User: The target is large ribosomal subunit protein eL33 from Nanoarchaeota: MKGIVINYQRGRHTIYPNRIIVKFEGIKSKEEAGKLIGKKVLWISPGKRKFFIGKIVGTHGNKGNVRVLFKKGLPGQIINDVVFLIEDINKLKELKEKLKEAKDINQVRKILFSFFN

The starting design is an 85-residue minibinder: SFLQDFLDQVMQFLDILEEMAEDGSSREEFRNMKEVIEVLLDAFEEHIEREEDRREKRYYRRQLRRQRRRLRRIVRMHRRVIASQ

Where does it sit on the target?

Advisor: Binder helix 1 lies across target Phe51, Ile53, Ile105 and Val108, while helix 2 follows the target helix carrying Leu92, Leu95 and Leu99. Both reach target Leu112 and Phe116, and several target lysines border this hydrophobic surface. All structures and effects here come from comparing computed predictions, with nothing measured. Each trial makes a substitution in the best design so far, the incumbent, and is judged against it.

User: What does S25W do?

Advisor: It is predicted to be harmful. Binder Ser25, in the loop after helix 1, hydrogen bonds to target Lys40. Tryptophan removes the hydroxyl and may be too bulky for the spot, but the variant cannot be placed reliably, so its contacts are unknown. The starting design remains the incumbent.

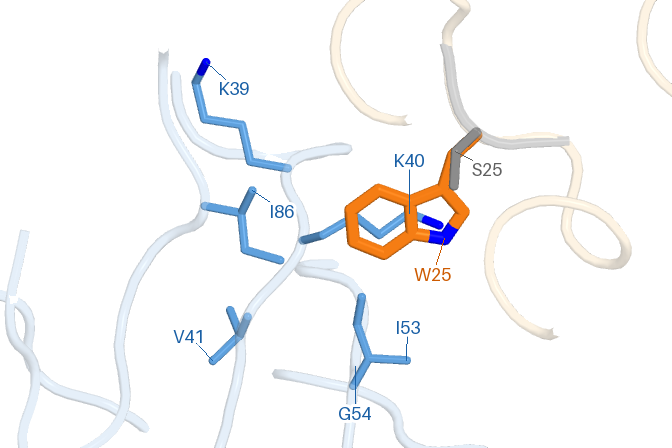
S25W laid onto the earlier design's pose, with the old side chain gray, the new one orange and target residues, including Lys40, Ile53 and Ile86, blue. Only one of the repeated predictions is pictured each time, with dashes for its possible hydrogen bonds; only those that persist from model to model count as bonds in the text.

User: How about Q12N?

Advisor: This substitution is predicted to be helpful. On binder helix 1, Gln12 rests against target Phe51 and hydrogen bonds to the backbone of target Arg49. Asn12 touches target Lys50 and Phe51 and bonds to the Phe51 backbone instead, suggesting that the shorter amide fits this loop better. Q12N joins the incumbent.

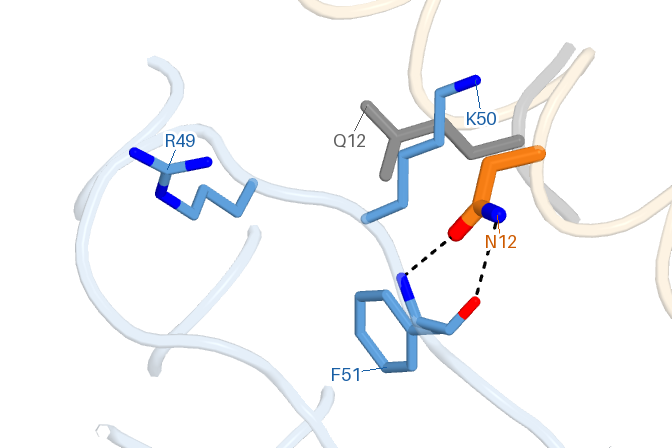
Q12N beside target Arg49, Lys50 and Phe51.

User: And D5E?

Advisor: D5E is predicted to be harmless, with no real gain. In the incumbent, Asp5 on helix 1 forms a salt bridge with target Lys48 and leans on target Ile105. Glutamate keeps only the Ile105 contact, so that bridge seems to count for little. Asp5 stays.

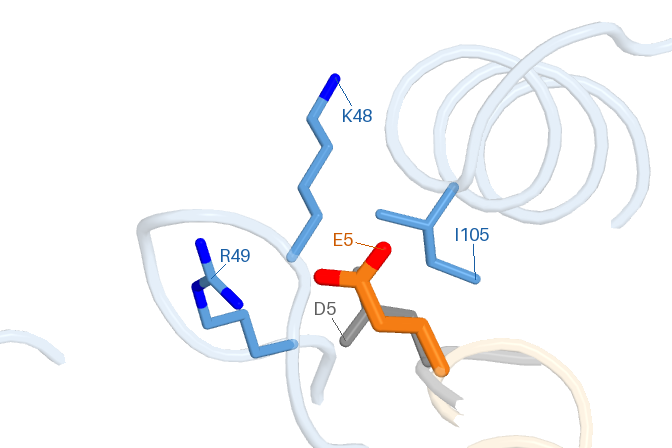
D5E with target Lys48, Arg49 and Ile105.

User: What happens with A43V?

Advisor: The prediction is that it is harmless, leaving the design about level. Ala43 on binder helix 2 touches target Leu99, and the larger valine also reaches Lys96 and Lys100. Binder Glu46 gains a salt bridge to Lys100, but binder Leu40, Asp42 and His47 each give up a contact with that helix. Gains and losses may cancel, and alanine is kept.

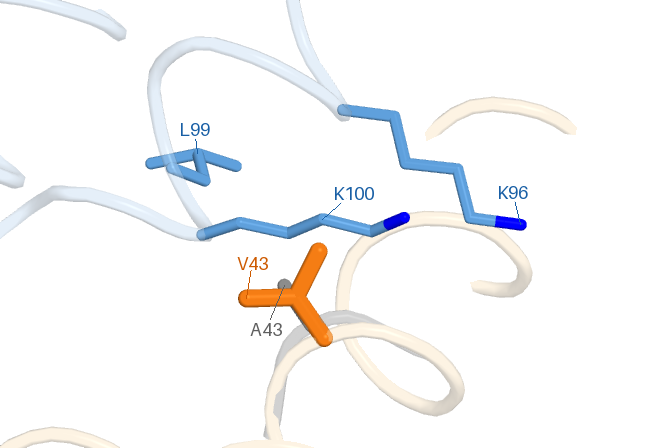
A43V against target Lys96, Leu99 and Lys100.

User: What about E19F?

Advisor: It is predicted to be very harmful. Glu19 on binder helix 1 lies against target Ile53 and Lys71, offering a short carbon chain to one and an opposite charge to the other. Phenylalanine trades that charge for a rigid ring, which may fit poorly, though no dependable pose emerges to confirm this. It is dropped.

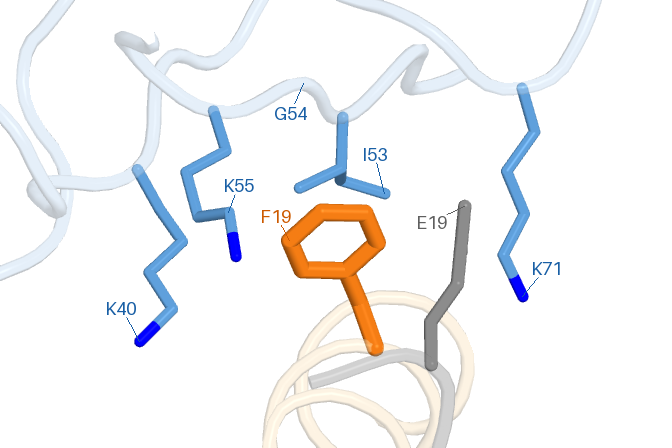
E19F near target Lys40, Ile53, Lys55 and Lys71.

User: How does R54S fare?

Advisor: This one is predicted to be harmless but no improvement. Position 54 is on binder helix 3, and neither arginine nor serine holds a lasting contact with the target, which fits the lack of effect. The incumbent is unchanged.

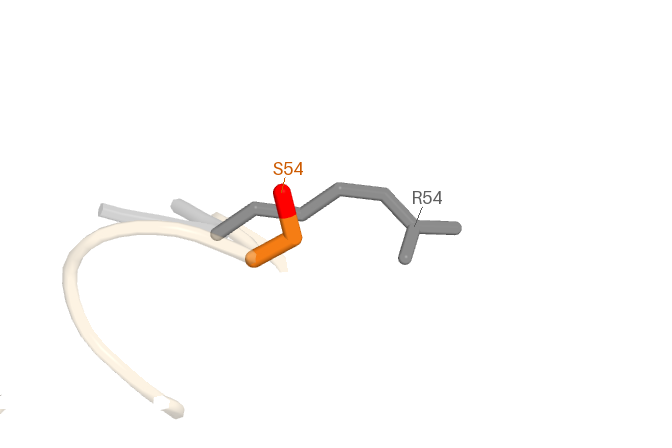
R54S, with no target residue close enough to draw.

User: What does E19K do?

Advisor: A harmful effect is predicted. Binder Lys19 keeps the contact with target Ile53 but loses the one with Lys71, and it brings a positive charge near target Lys72. Together with E19F, this suggests that the lysine-rich edge of the site prefers an acidic partner. Glu19 stays.

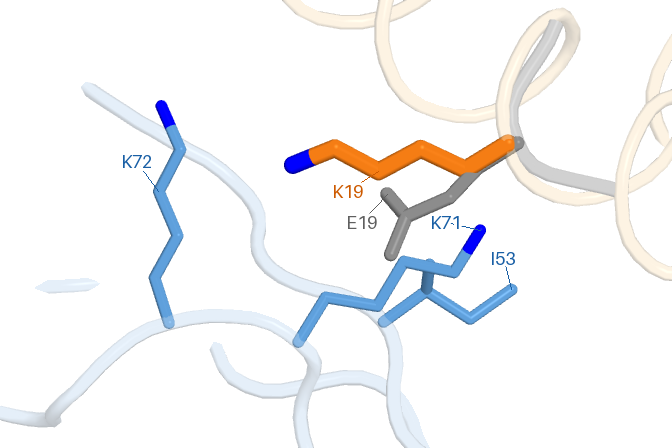
E19K with target Ile53, Lys71 and Lys72.

User: And K34R?

Advisor: It is predicted to be harmless, making little difference. Lys34 is on binder helix 2 but does not steadily engage the target, and neither does arginine, which preserves the charge. The substitution is not carried forward.

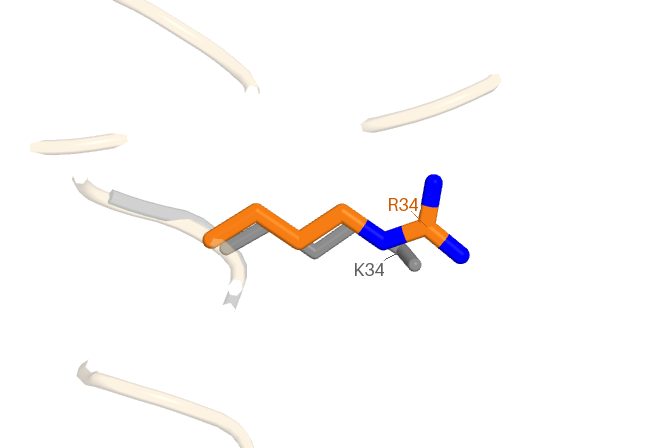
K34R, with no target residue within drawing range.

User: What comes of E46D?

Advisor: E46D is predicted to be very helpful. On binder helix 2, both glutamate and the shorter aspartate lie against target Lys100, a natural partner for an acid. The contacts change on helix 1, where binder Ile16 gains target Leu42 and Phe52, while binder Asn12 leaves Lys50. The shorter side chain may let the binder settle with Ile16 deeper in the hydrophobic patch. The incumbent now carries Q12N/E46D.

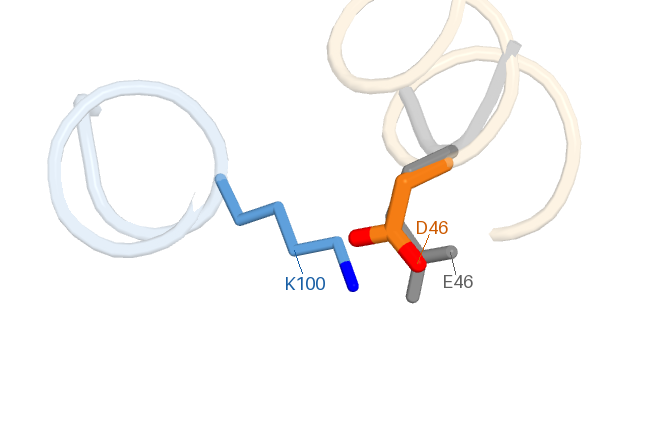
E46D beside target Lys100.

User: What does A43V do on this incumbent?

Advisor: Here it is predicted to be very harmful. Binder Val43 again extends alanine's contact with target Leu99 to Lys96 and Lys100. Now, however, binder Ile16 loses target Leu42 and Phe52, and binder Gln9 moves from target Ile105 to Arg49 and Phe51. Since valine is tolerated alongside Glu46, its bulk plausibly undoes the particular fit that Asp46 allows. Ala43 stays.

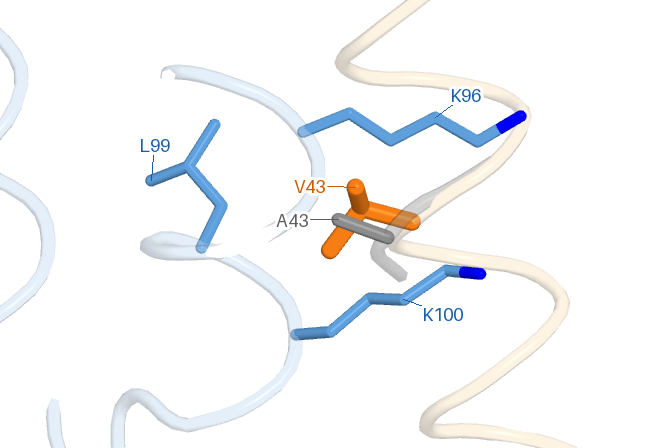
A43V with target Lys96, Leu99 and Lys100.

User: How about F13Y?

Advisor: The substitution is predicted to be strongly harmful. Phe13 on binder helix 1 nestles among target Phe51, Leu112 and Phe116. Tyrosine adds a hydroxyl, which is costly to bury without a hydrogen-bond partner. That is a likely cause, although the variant's placement is too uncertain to show it. Phe13 is retained.

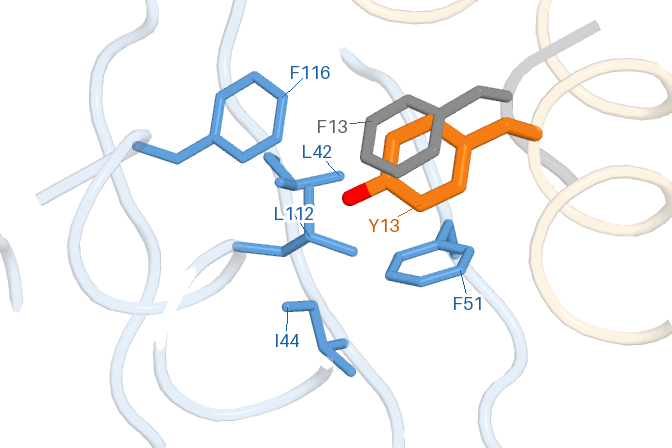
F13Y among target Leu42, Ile44, Phe51, Leu112 and Phe116.

User: And N12D?

Advisor: N12D is predicted to be very harmful. In this incumbent, Asn12 touches target Phe51 and hydrogen bonds to the backbone of target Arg49. Aspartate contacts Lys50 and Phe51 but makes no such bond, and binder Ile16 loses target Leu42 and Phe52. Asparagine and glutamine can both donate a hydrogen bond, whereas aspartate cannot, which may explain the drop. Asn12 stays.

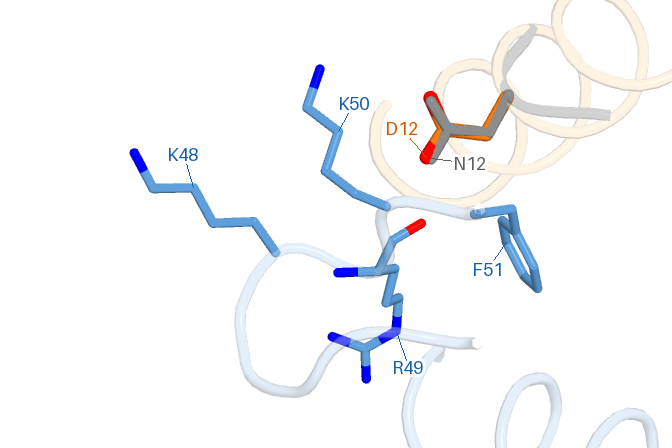
N12D next to target Lys48, Arg49, Lys50 and Phe51.

User: What happens with Q63E?

Advisor: It is predicted to be helpful. Neither glutamine nor glutamate at this position on binder helix 3 keeps in touch with the target, and nothing changes elsewhere in the interface, so the contacts do not explain the gain. The incumbent becomes Q12N/E46D/Q63E.

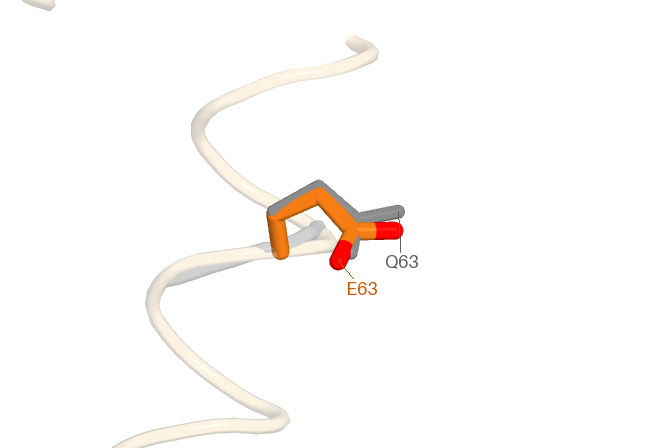
Q63E, with no target residue near enough to show.

User: What does V39S do?

Advisor: A very harmful effect is predicted. Val39 on binder helix 2 sits against target Leu92, Leu95 and Lys96. Serine no longer reaches Leu92, and nearby binder Val36 loses target Ile89. A small polar side chain probably covers these leucines poorly, so valine remains.

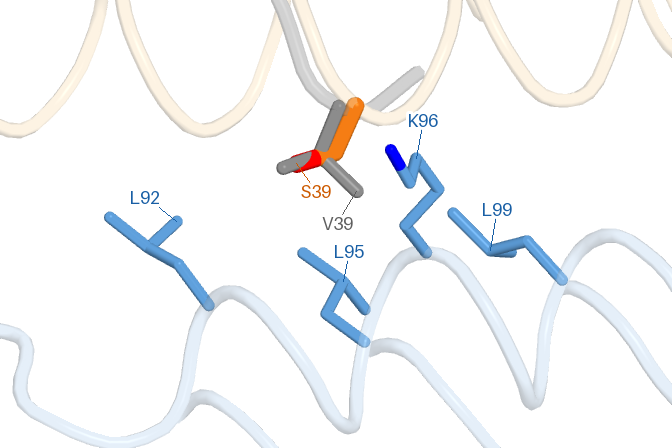
V39S against target Leu92, Leu95, Lys96 and Leu99.

User: How does R50S fare?

Advisor: It is predicted to be highly harmful. Arg50 on binder helix 2 hydrogen bonds to the backbone of target Lys100, while serine makes no stable contact. Binder Ile16 also loses target Leu42 and Phe52, so the long arginine may help hold the whole binder in position. Arg50 is kept.

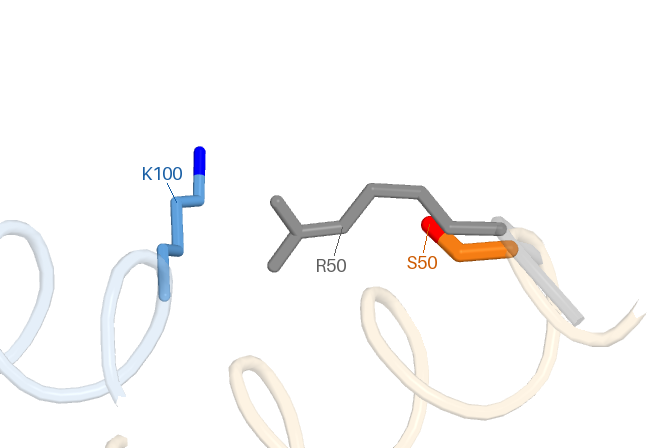
R50S near target Lys100.

User: What about Q67H?

Advisor: Q67H is predicted to be very harmful. Neither residue at this position on binder helix 3 has a persistent target contact. Helix 1 contacts do shift, with binder Phe2, Gln9 and Ile16 losing target Ala102, Ile105 and Leu42 respectively, while binder Gln9 and Asn12 gain contacts around target Phe51. How histidine would cause this is unclear. Gln67 stays.

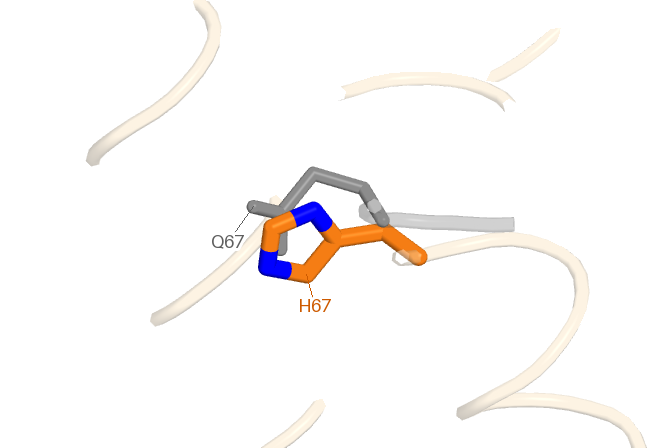
Q67H, with no target residue close enough to appear.

User: And D23S?

Advisor: This substitution is predicted to be very harmful. Asp23, at the end of binder helix 1, forms a salt bridge with target Lys71, whereas serine only grazes target Lys40. Binder Phe2, Gln9 and Ile16 again lose target Ala102, Ile105 and Leu42. The charge pair may anchor this end of the helix, and the incumbent keeps it.

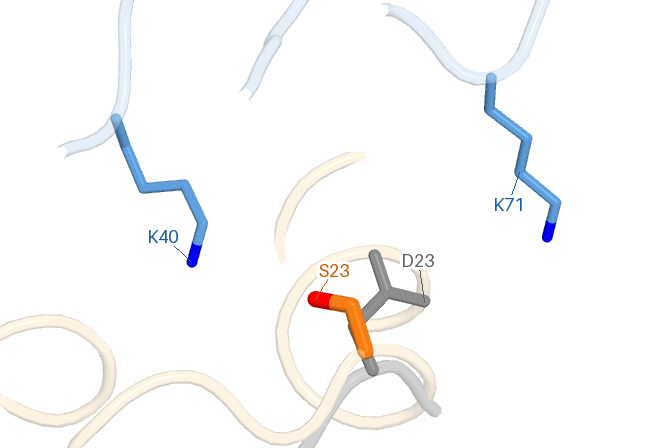
D23S with target Lys40 and Lys71.

User: What does F2W do?

Advisor: It is predicted to be harmless, with no clear benefit. Phe2, at the start of binder helix 1, contacts target Ala102, Lys103, Asp104, Ile105 and Val108. Tryptophan gives up Ala102 and Ile105 but holds the rest, so either aromatic ring seems adequate. Phe2 stays.

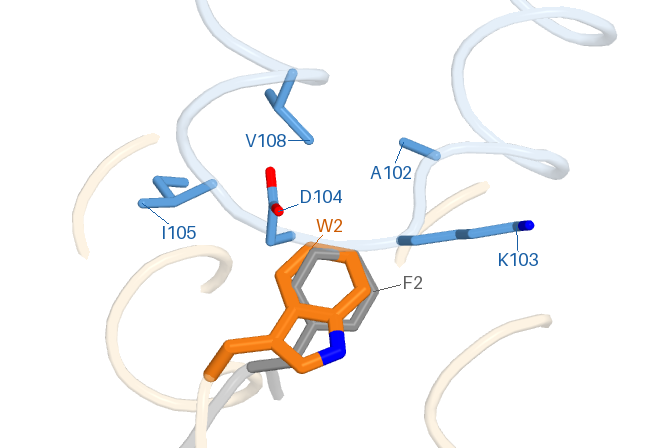
F2W beside target Ala102, Lys103, Asp104, Ile105 and Val108.

User: Which design is best overall?

Advisor: The best is Q12N/E46D/Q63E, predicted to be far better than the start, with a confidently modelled interface: SFLQDFLDQVMNFLDILEEMAEDGSSREEFRNMKEVIEVLLDAFEDHIEREEDRREKRYYRRELRRQRRRLRRIVRMHRRVIASQ

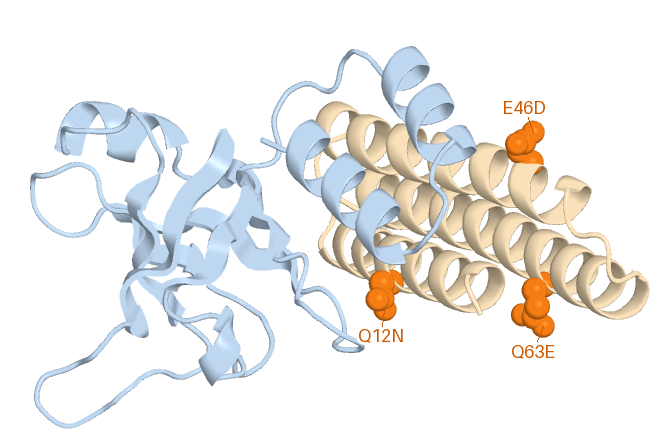
The whole final complex, with the target pale blue, the binder pale orange and the side chains that differ from the start as orange spheres.

User: So what does this target want from a binder?

Advisor: The predictions favor a hydrophobic center, with binder Phe13 among target Phe51, Leu112 and Phe116, and binder Val39 against target Leu92 and Leu95. They also favor a fit in which binder Ile16 reaches target Leu42 and Phe52, though no trial substitutes Ile16 itself. At binder position 2, either phenylalanine or tryptophan serves.

Around that center, they favor acids facing the target's lysines: binder Glu19 and Asp23 at Lys71, and the short Asp46 at Lys100. Hydrogen-bond donors suit the exposed target backbone, namely a long arginine at binder position 50 and asparagine at 12, although the asparagine's bond varies between models and is absent from the final one. On binder helix 3, they prefer Glu63 and Gln67 for reasons the contacts leave open.

The changes to avoid, by these predictions, are hydroxyls at binder positions 13 and 39, phenylalanine or lysine at 19, aspartate at 12, serine at 23 or 50, tryptophan at 25 and histidine at 67. Position 43 is best left as alanine once Asp46 is present, which shows why a substitution tolerated in one design needs checking again in the next.